The target was a MerR family transcriptional regulator, one of a group of bacterial DNA-binding proteins. The site was a largely hydrophobic stretch of its helices, bordered by loops and a few acidic side chains.

Target sequence: MRIGELAQASAVSRDTLRFYEQRGLIAAQRSANGYRDYPPEMVQLVLYIKTAQRLGFTLGEIGDSVAALWNAPDPDNAVAQLLRDKLQLIETRMRELDALRQELQLRLGQACPLNP

The starting design was a 70-residue minibinder with two helices: SKKAVKKAKKKFLKKRKEVKKMMKKVAKKKKKGDDEEAEELEEKLFYLLPEAFAAALGYLFQMIIYLLSQ

Predicted complex (target, then binder):
């Protein structure tokens, strides 16, 4: 299928698909005339990538996760380790956001006209 | 569920095995100089890879769902 058909079927923009391709997550086959052609199975892959991003995975994390599973002699352990690594990242982000929240609360309490 | 995780794992392992087998066939044809046959197999591999990638993500998602439901 062409990129426009893939975009419509997966409910993403053409720019999103080109970005996925730039990141190596999807690939097109080139015809002799230079047209991009995608297999119909690409629709499901794009939908899964979209879901992973909604769950908070970056495109880099998606690619790294698939590569890790591909090479793992014990896929269950590989999944568990991927999730532990993601949890550590989440915990770090929570600490950073809490520090920002505390800084904003302090500054607003000092300068806000509605809360002297 | 455990059942959904086992199903997704089985599908992933099947697709991983299919891709690895196809990649070995392509490499063998290239070493023999059967370039036309290697190109035909590479086209089949192109259609197989999205399914395998999707199966890997599907397995990851089912494990996440299972762990969150504990």
């Amino acid at each position: 299928m062409r990129i426009g058909e893939l975009a419509q079927a997966s409910a993403v923009s053409r720019d999103t698909l080109r970005f996925y391709e730039q990141r190596g997550l999807i690939a097109a086959q080139r015809s002799a005339n230079g047209y991009r052609d995608y297999p119909p199975e690409m629709v499901q892959l794009v939908l899964y990538i979209k879901t992973a991003q909604r769950l908070g995975f970056t495109l880099g994390e998606i690619g790294d996760s698939v590569a890790a599973l591909w090479n793992a002699p014990d896929p269950d352990n590989a999944v568990a380790q991927l999730l532990r690594d993601k949890l550590q990242l989440i915990e770090t982000r929570m600490r950073e956001l809490d520090a920002l929240r505390q800084e904003l609360q302090l500054r607003l309490g000092q300068a806000c006209p509605l809360n002297p | 569920s455990k059942k959904a995780v086992k199903k997704a794992k089985k599908k992933f392992l099947k697709k991983r095995k299919e891709v690895k087998k196809m990649m070995k066939k392509v490499a063998k044809k290239k070493k023999k100089g059967d370039d036309e046959e290697a190109e035909e197999l590479e086209e089949k591999l192109f259609y197989l890879l999205p399914e395998a990638f999707a199966a890997a993500l599907g397995y990851l998602f089912q494990m996440i769902i299972y762990l969150l439901s504990q």

Every structure and outcome here reflects a computed view of the interface, not a laboratory measurement. Each mutant was made from the best design so far, called the parent sequence, and compared with it. All substitutions were in the binder.

In the E43K mutant, predicted binding was about as strong as in the parent sequence. E43, on the binder's second helix, only grazed target Q29, and lysine found no lasting partner. The position was probably too peripheral for a charge reversal to matter, and E43 stayed.

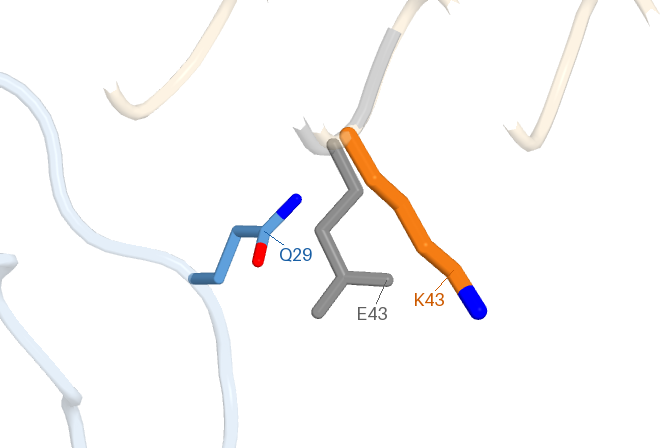
E43K beside target Q29, with the old side chain in gray, the new one in orange and the target in blue. The close-ups each come from a single predicted structure, whose polar contacts are dashed; only those that persist from model to model count as bonds in the text.

After R16Y, the binder showed a large loss in predicted affinity. From the first helix, R16 had hydrogen-bonded to the backbone of target L69, W70 and A72 while lying against W70. With tyrosine, the binder could no longer be placed reliably. A rigid ring with a single hydroxyl probably could not replace arginine's fan of hydrogen-bond donors, so R16 was retained.

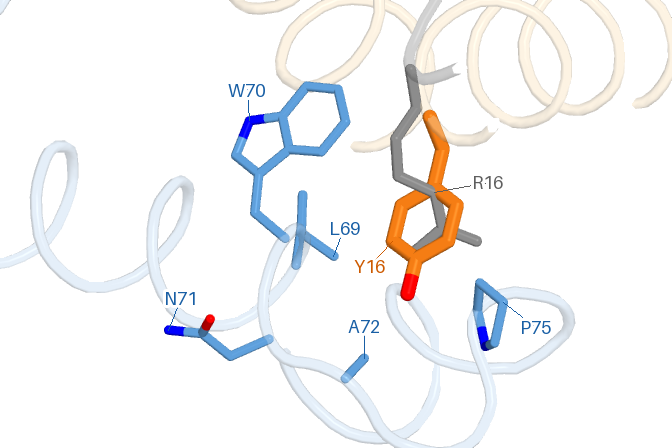
R16Y with target L69, W70, N71, A72 and P75.

For I64V, the prediction was essentially no change in affinity. Near the end of the second helix, I64 touched target F57 and L83. The shorter valine reached only L83, and binder F12 lost contact with target P75. These losses seemed tolerable, but the substitution was not adopted.

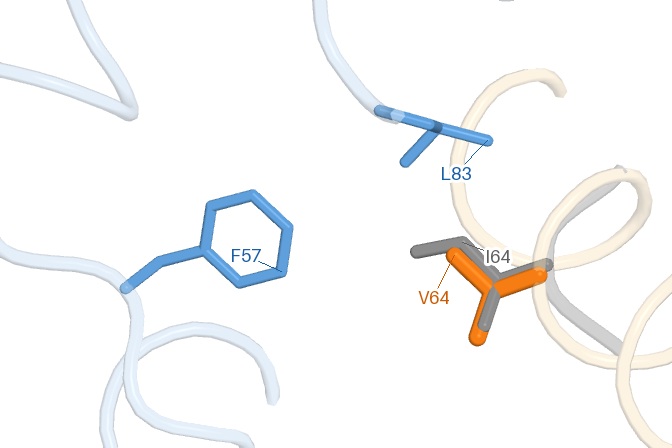
I64V with target F57 and L83.

The calculations indicated that F61L favored complex formation. F61, on the second helix, sat against target Y48, T51, A52 and L55, and leucine kept all but L55. Since it added no partner, the smaller, more flexible side chain may simply have fitted this patch more comfortably than a ring. This mutant became the parent sequence.

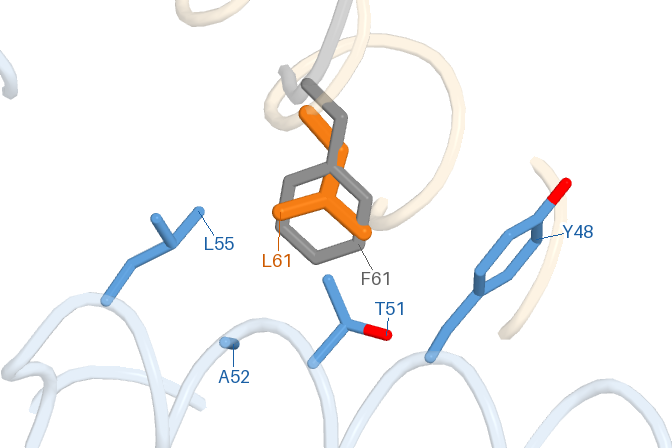
F61L with target Y48, T51, A52 and L55.

E43K came up again on this new background and did not appreciably change predicted binding. The glutamate's faint contact with target Q29 disappeared as before, and the parent sequence stood.

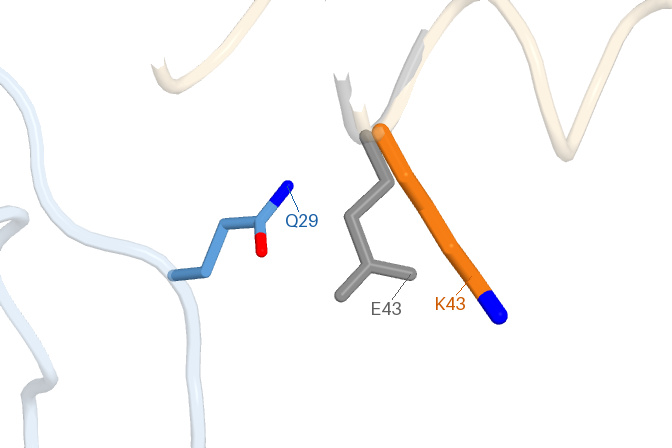
E43K near target Q29.

A56Q made predicted binding weaker. A56, midway along the second helix, rested on target V66. Glutamine kept that contact, hydrogen-bonded to the V66 backbone and reached target W70. Elsewhere, however, binder F12, F46 and Y59 lost their respective contacts with target W70, A27 and L69. Making room for a long polar side chain may have cost more than the hydrogen bond returned, and alanine stayed.

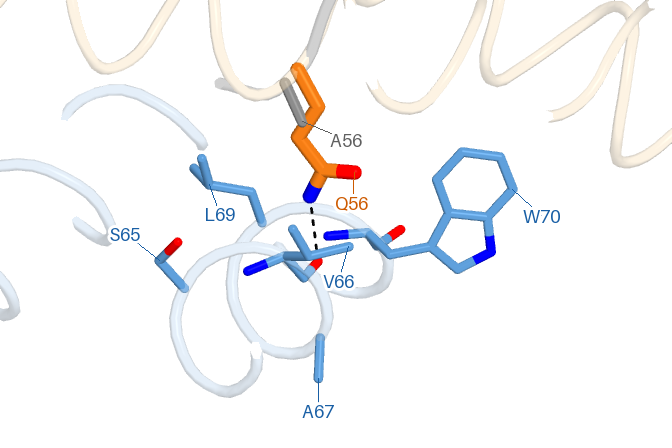
A56Q with target S65, V66, A67, L69 and W70.

In the I65E mutant, modelled binding was stronger than in the parent sequence. Neither residue at this position, late in the second helix, touched the target consistently, so the contacts do not explain the gain. Glutamate may be better suited to a spot left facing water. I65E was carried forward alongside F61L.

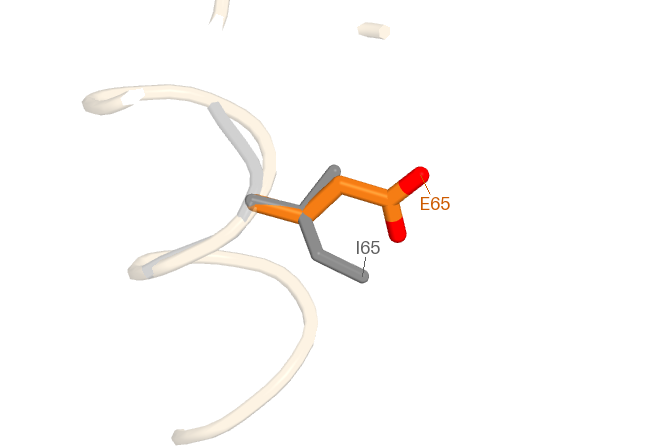
I65E, with no target residue close enough to draw.

After Y59N, predicted affinity was about level with the parent sequence. Y59, on the second helix, lay against target L69, P75 and V79 and hydrogen-bonded to the backbone and side chain of D76. Asparagine merely brushed L69, P75 and V79, while binder L13 gained a contact with target P75. The tyrosine apparently mattered less than its contacts suggested, though it remained in place.

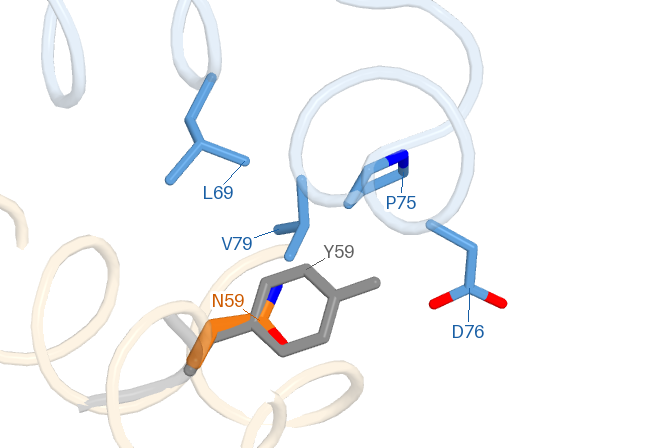
Y59N with target L69, P75, D76 and V79.

For V19T, P50V and F53A together, the prediction was a gain of affinity. On the first helix, T19 kept valine's contact with target W70. On the second, V50 added target P39 to proline's partners, E41 and M42, while A53 kept target L45 but gave up L25 and V66.

The surroundings adjusted too. Binder M23 met target W70 as binder F12 and A52 left it, binder A56 reached target L69, and binder E43 lost a hydrogen bond to target Q29. Removing proline may have steadied the helix, and removing the ring may have let it settle differently, but no substitution was tested alone. All three entered the parent sequence.

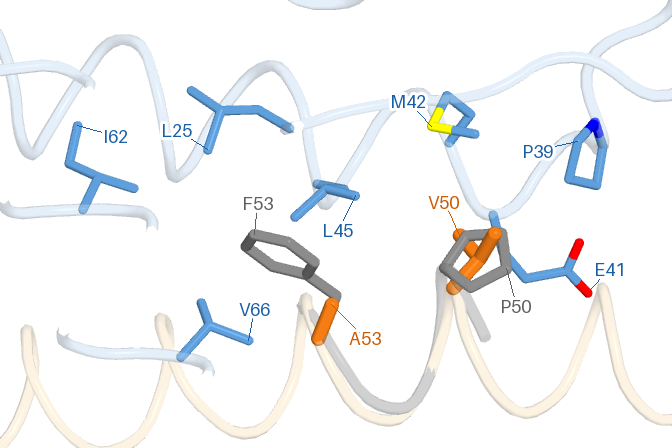
P50V and F53A with target L25, P39, E41, M42, L45, I62 and V66.

The calculations indicated that G58Q, Y59M and I64T were jointly about neutral toward complex formation. Along the second helix, Q58 leaned on target Y48, which glycine had hardly reached. M59 touched target P75 and D76 without tyrosine's hydrogen bonds, and T64 only skimmed isoleucine's partners, target F57 and L83, along with L55. Binder Y47 gained target E41, and binder L60 gained target F57. Gains and losses may have cancelled, and the set was not kept.

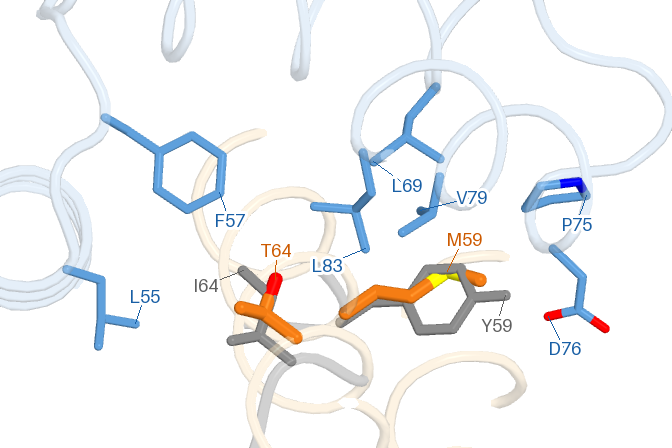
Y59M and I64T with target L55, F57, L69, P75, D76, V79 and L83.

Next came Y47N, A54W and G58S, which together hurt predicted binding badly. On the second helix, N47 lost tyrosine's contact with target P39, and S58 made only glancing contacts. A54 had nestled against target L45 and Y48, whereas tryptophan met A27, P39 and M42, and the whole binder shifted. Despite some new contacts, binder M23 lost target W70, and binder F46 lost target A27 and A28. Tryptophan's bulk is a plausible cause, though it was not isolated. The mutant was discarded.

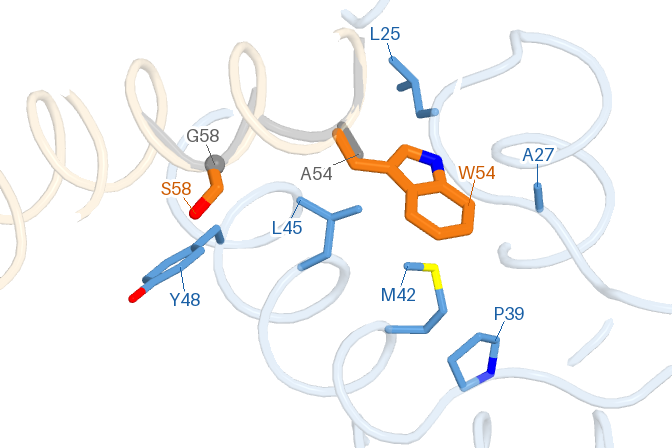
A54W and G58S, with the old binder laid onto the new pose, near target L25, A27, P39, M42, L45 and Y48.

E43K, tried on the current parent sequence, made no real difference to predicted binding. This time both side chains just brushed target Q29, again suggesting little preference for either charge. E43 stayed.

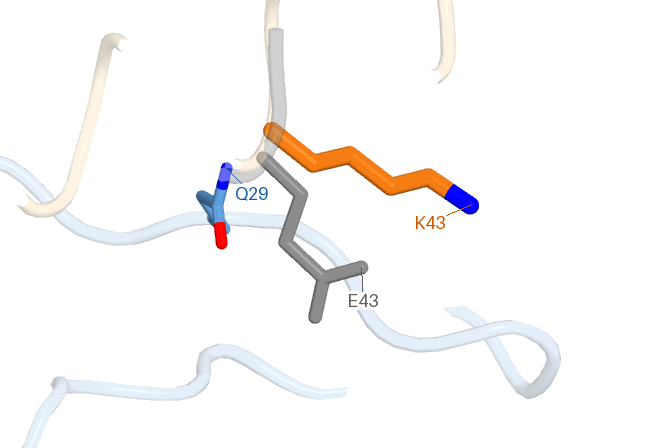
E43K next to target Q29.

In the K11N mutant, computed binding was about as strong as in the parent sequence. Neither side chain at this first-helix position engaged the target consistently. A new contact between binder L60 and target L83 brought no evident benefit, and K11 was retained.

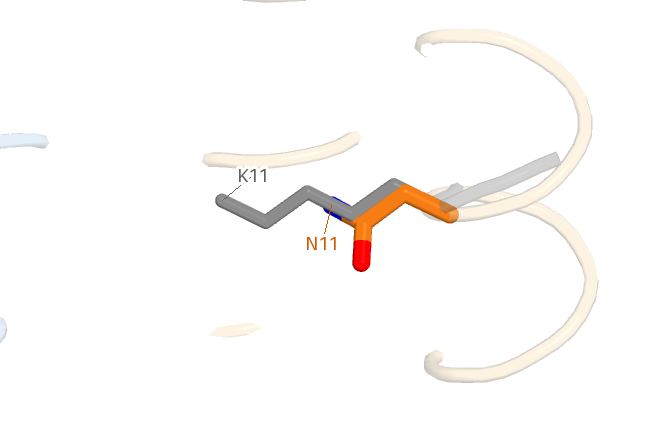
K11N, with no target residue near enough to show.

After V50N, A54P and M63K, all in the second helix, the binder showed a large loss in predicted affinity. The contacts changed only modestly. N50 lost target E41, P54 still met target L45 and Y48, and K63 still met target V79. Binder A56 lost target L69, while binder Y47 and L60 picked up target Q29 and V79, respectively. Chemistry offers likelier reasons: proline can disrupt a helix, and polar groups pay to shed water against hydrophobic surfaces. The blame could not be divided, and none of the three was kept.

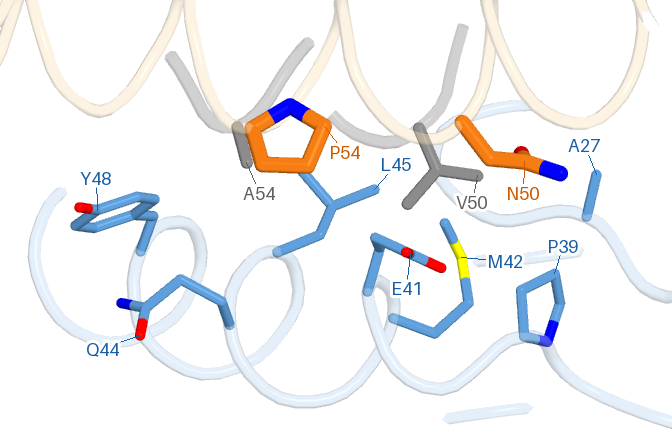
V50N and A54P with target P39, E41, M42, L45 and Y48 and their neighbors.

For Y59M alone, the prediction was essentially unchanged affinity. Methionine stayed against target P75 and V79 but lost L69 and the hydrogen bonds to D76. As with asparagine, those bonds appeared dispensable. The parent sequence kept its tyrosine.

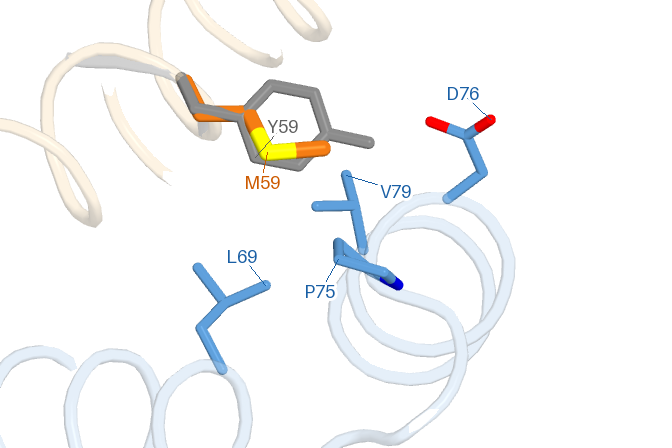
Y59M with target L69, P75, D76 and V79.

The calculations indicated that F46I, Y47P and L57K together strongly disfavored complex formation. In the parent's second helix, F46 covered target A27, A28, Q29 and P39, Y47 also touched P39, and L57 sat among target Y48, I49, I62 and V66. The mutant gave no trustworthy bound arrangement. A charge in that hydrophobic cluster, a proline in the helix and the loss of aromatic rings could each have contributed. The set was dropped.

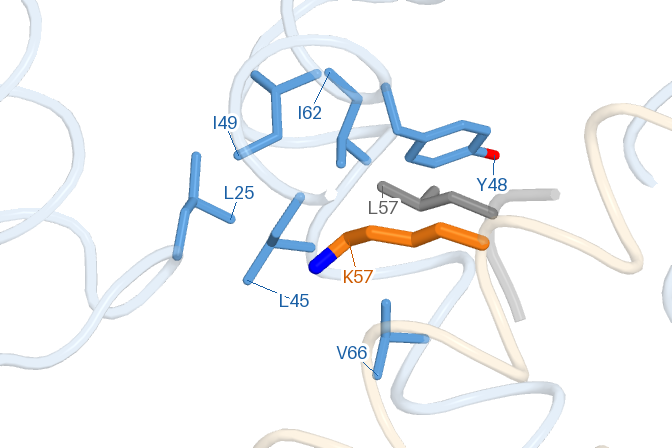
L57K with target L25, L45, Y48, I49, I62 and V66.

Then came K9Y, which left predicted binding about the same. K9, on the first helix, formed a salt bridge with target D76. Tyrosine instead lay against P75 and D76, while binder Y59 lost its bond to the D76 backbone and binder L60 reached target L83. The added packing may have offset the lost polar interactions. K9 stayed.

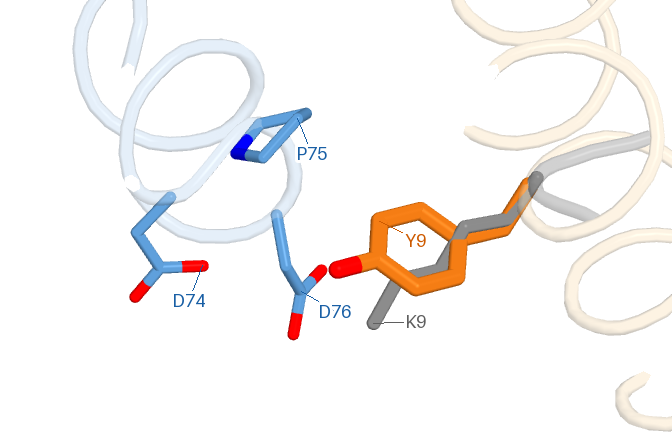
K9Y with target D74, P75 and D76.

A54V made little difference to predicted binding. Valine kept alanine's contacts with target L45 and Y48 and added Q44. This second-helix position seemed to have room for a slightly larger side chain without rewarding it, so alanine remained.

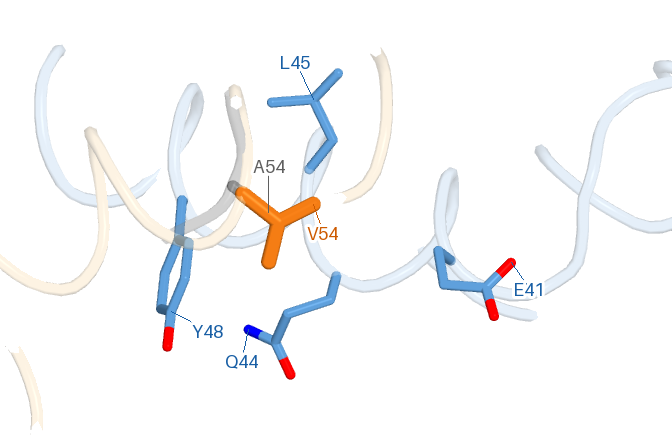
A54V with target E41, Q44, L45 and Y48.

The best design overall carried V19T, P50V, F53A, F61L and I65E. Its predicted binding was far better than that of the starting design, and its interface was modelled with confidence.

Final sequence: SKKAVKKAKKKFLKKRKETKKMMKKVAKKKKKGDDEEAEELEEKLFYLLVEAAAAALGYLLQMIEYLLSQ

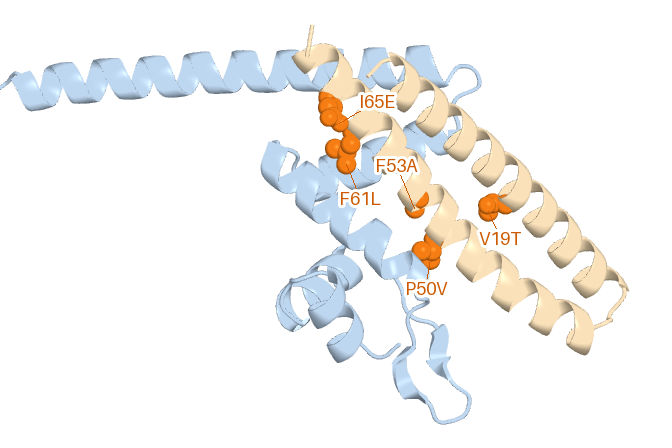
The final complex, with the target in pale blue, the binder in pale orange and the side chains that differ from the start as orange spheres.

On the binder's first helix, the predictions favored arginine at 16, bonded to the target backbone around W70, with binder T19, K20 and M23 also against that tryptophan. On the second, they favored a mostly hydrophobic face of modest side chains: L57 in the cluster around target Y48 and V66, leucine over phenylalanine at 61, alanine at 56, and alanine or valine at 54. Binder F46 and Y47 covered the edge near target P39. In the binder, T19, V50 and A53 helped as a group, and E65 helped without a lasting contact. Binder positions 9, 11, 43, 59 and 64 tolerated the substitutions tried.

The predictions argued against tyrosine at binder position 16 and glutamine at 56. Less certainly, because the evidence came only from combined substitutions, they also argued against great bulk at 54, new prolines in the second helix, removing the rings at 46 and 47, and polar or charged side chains at 50, 57 and 63.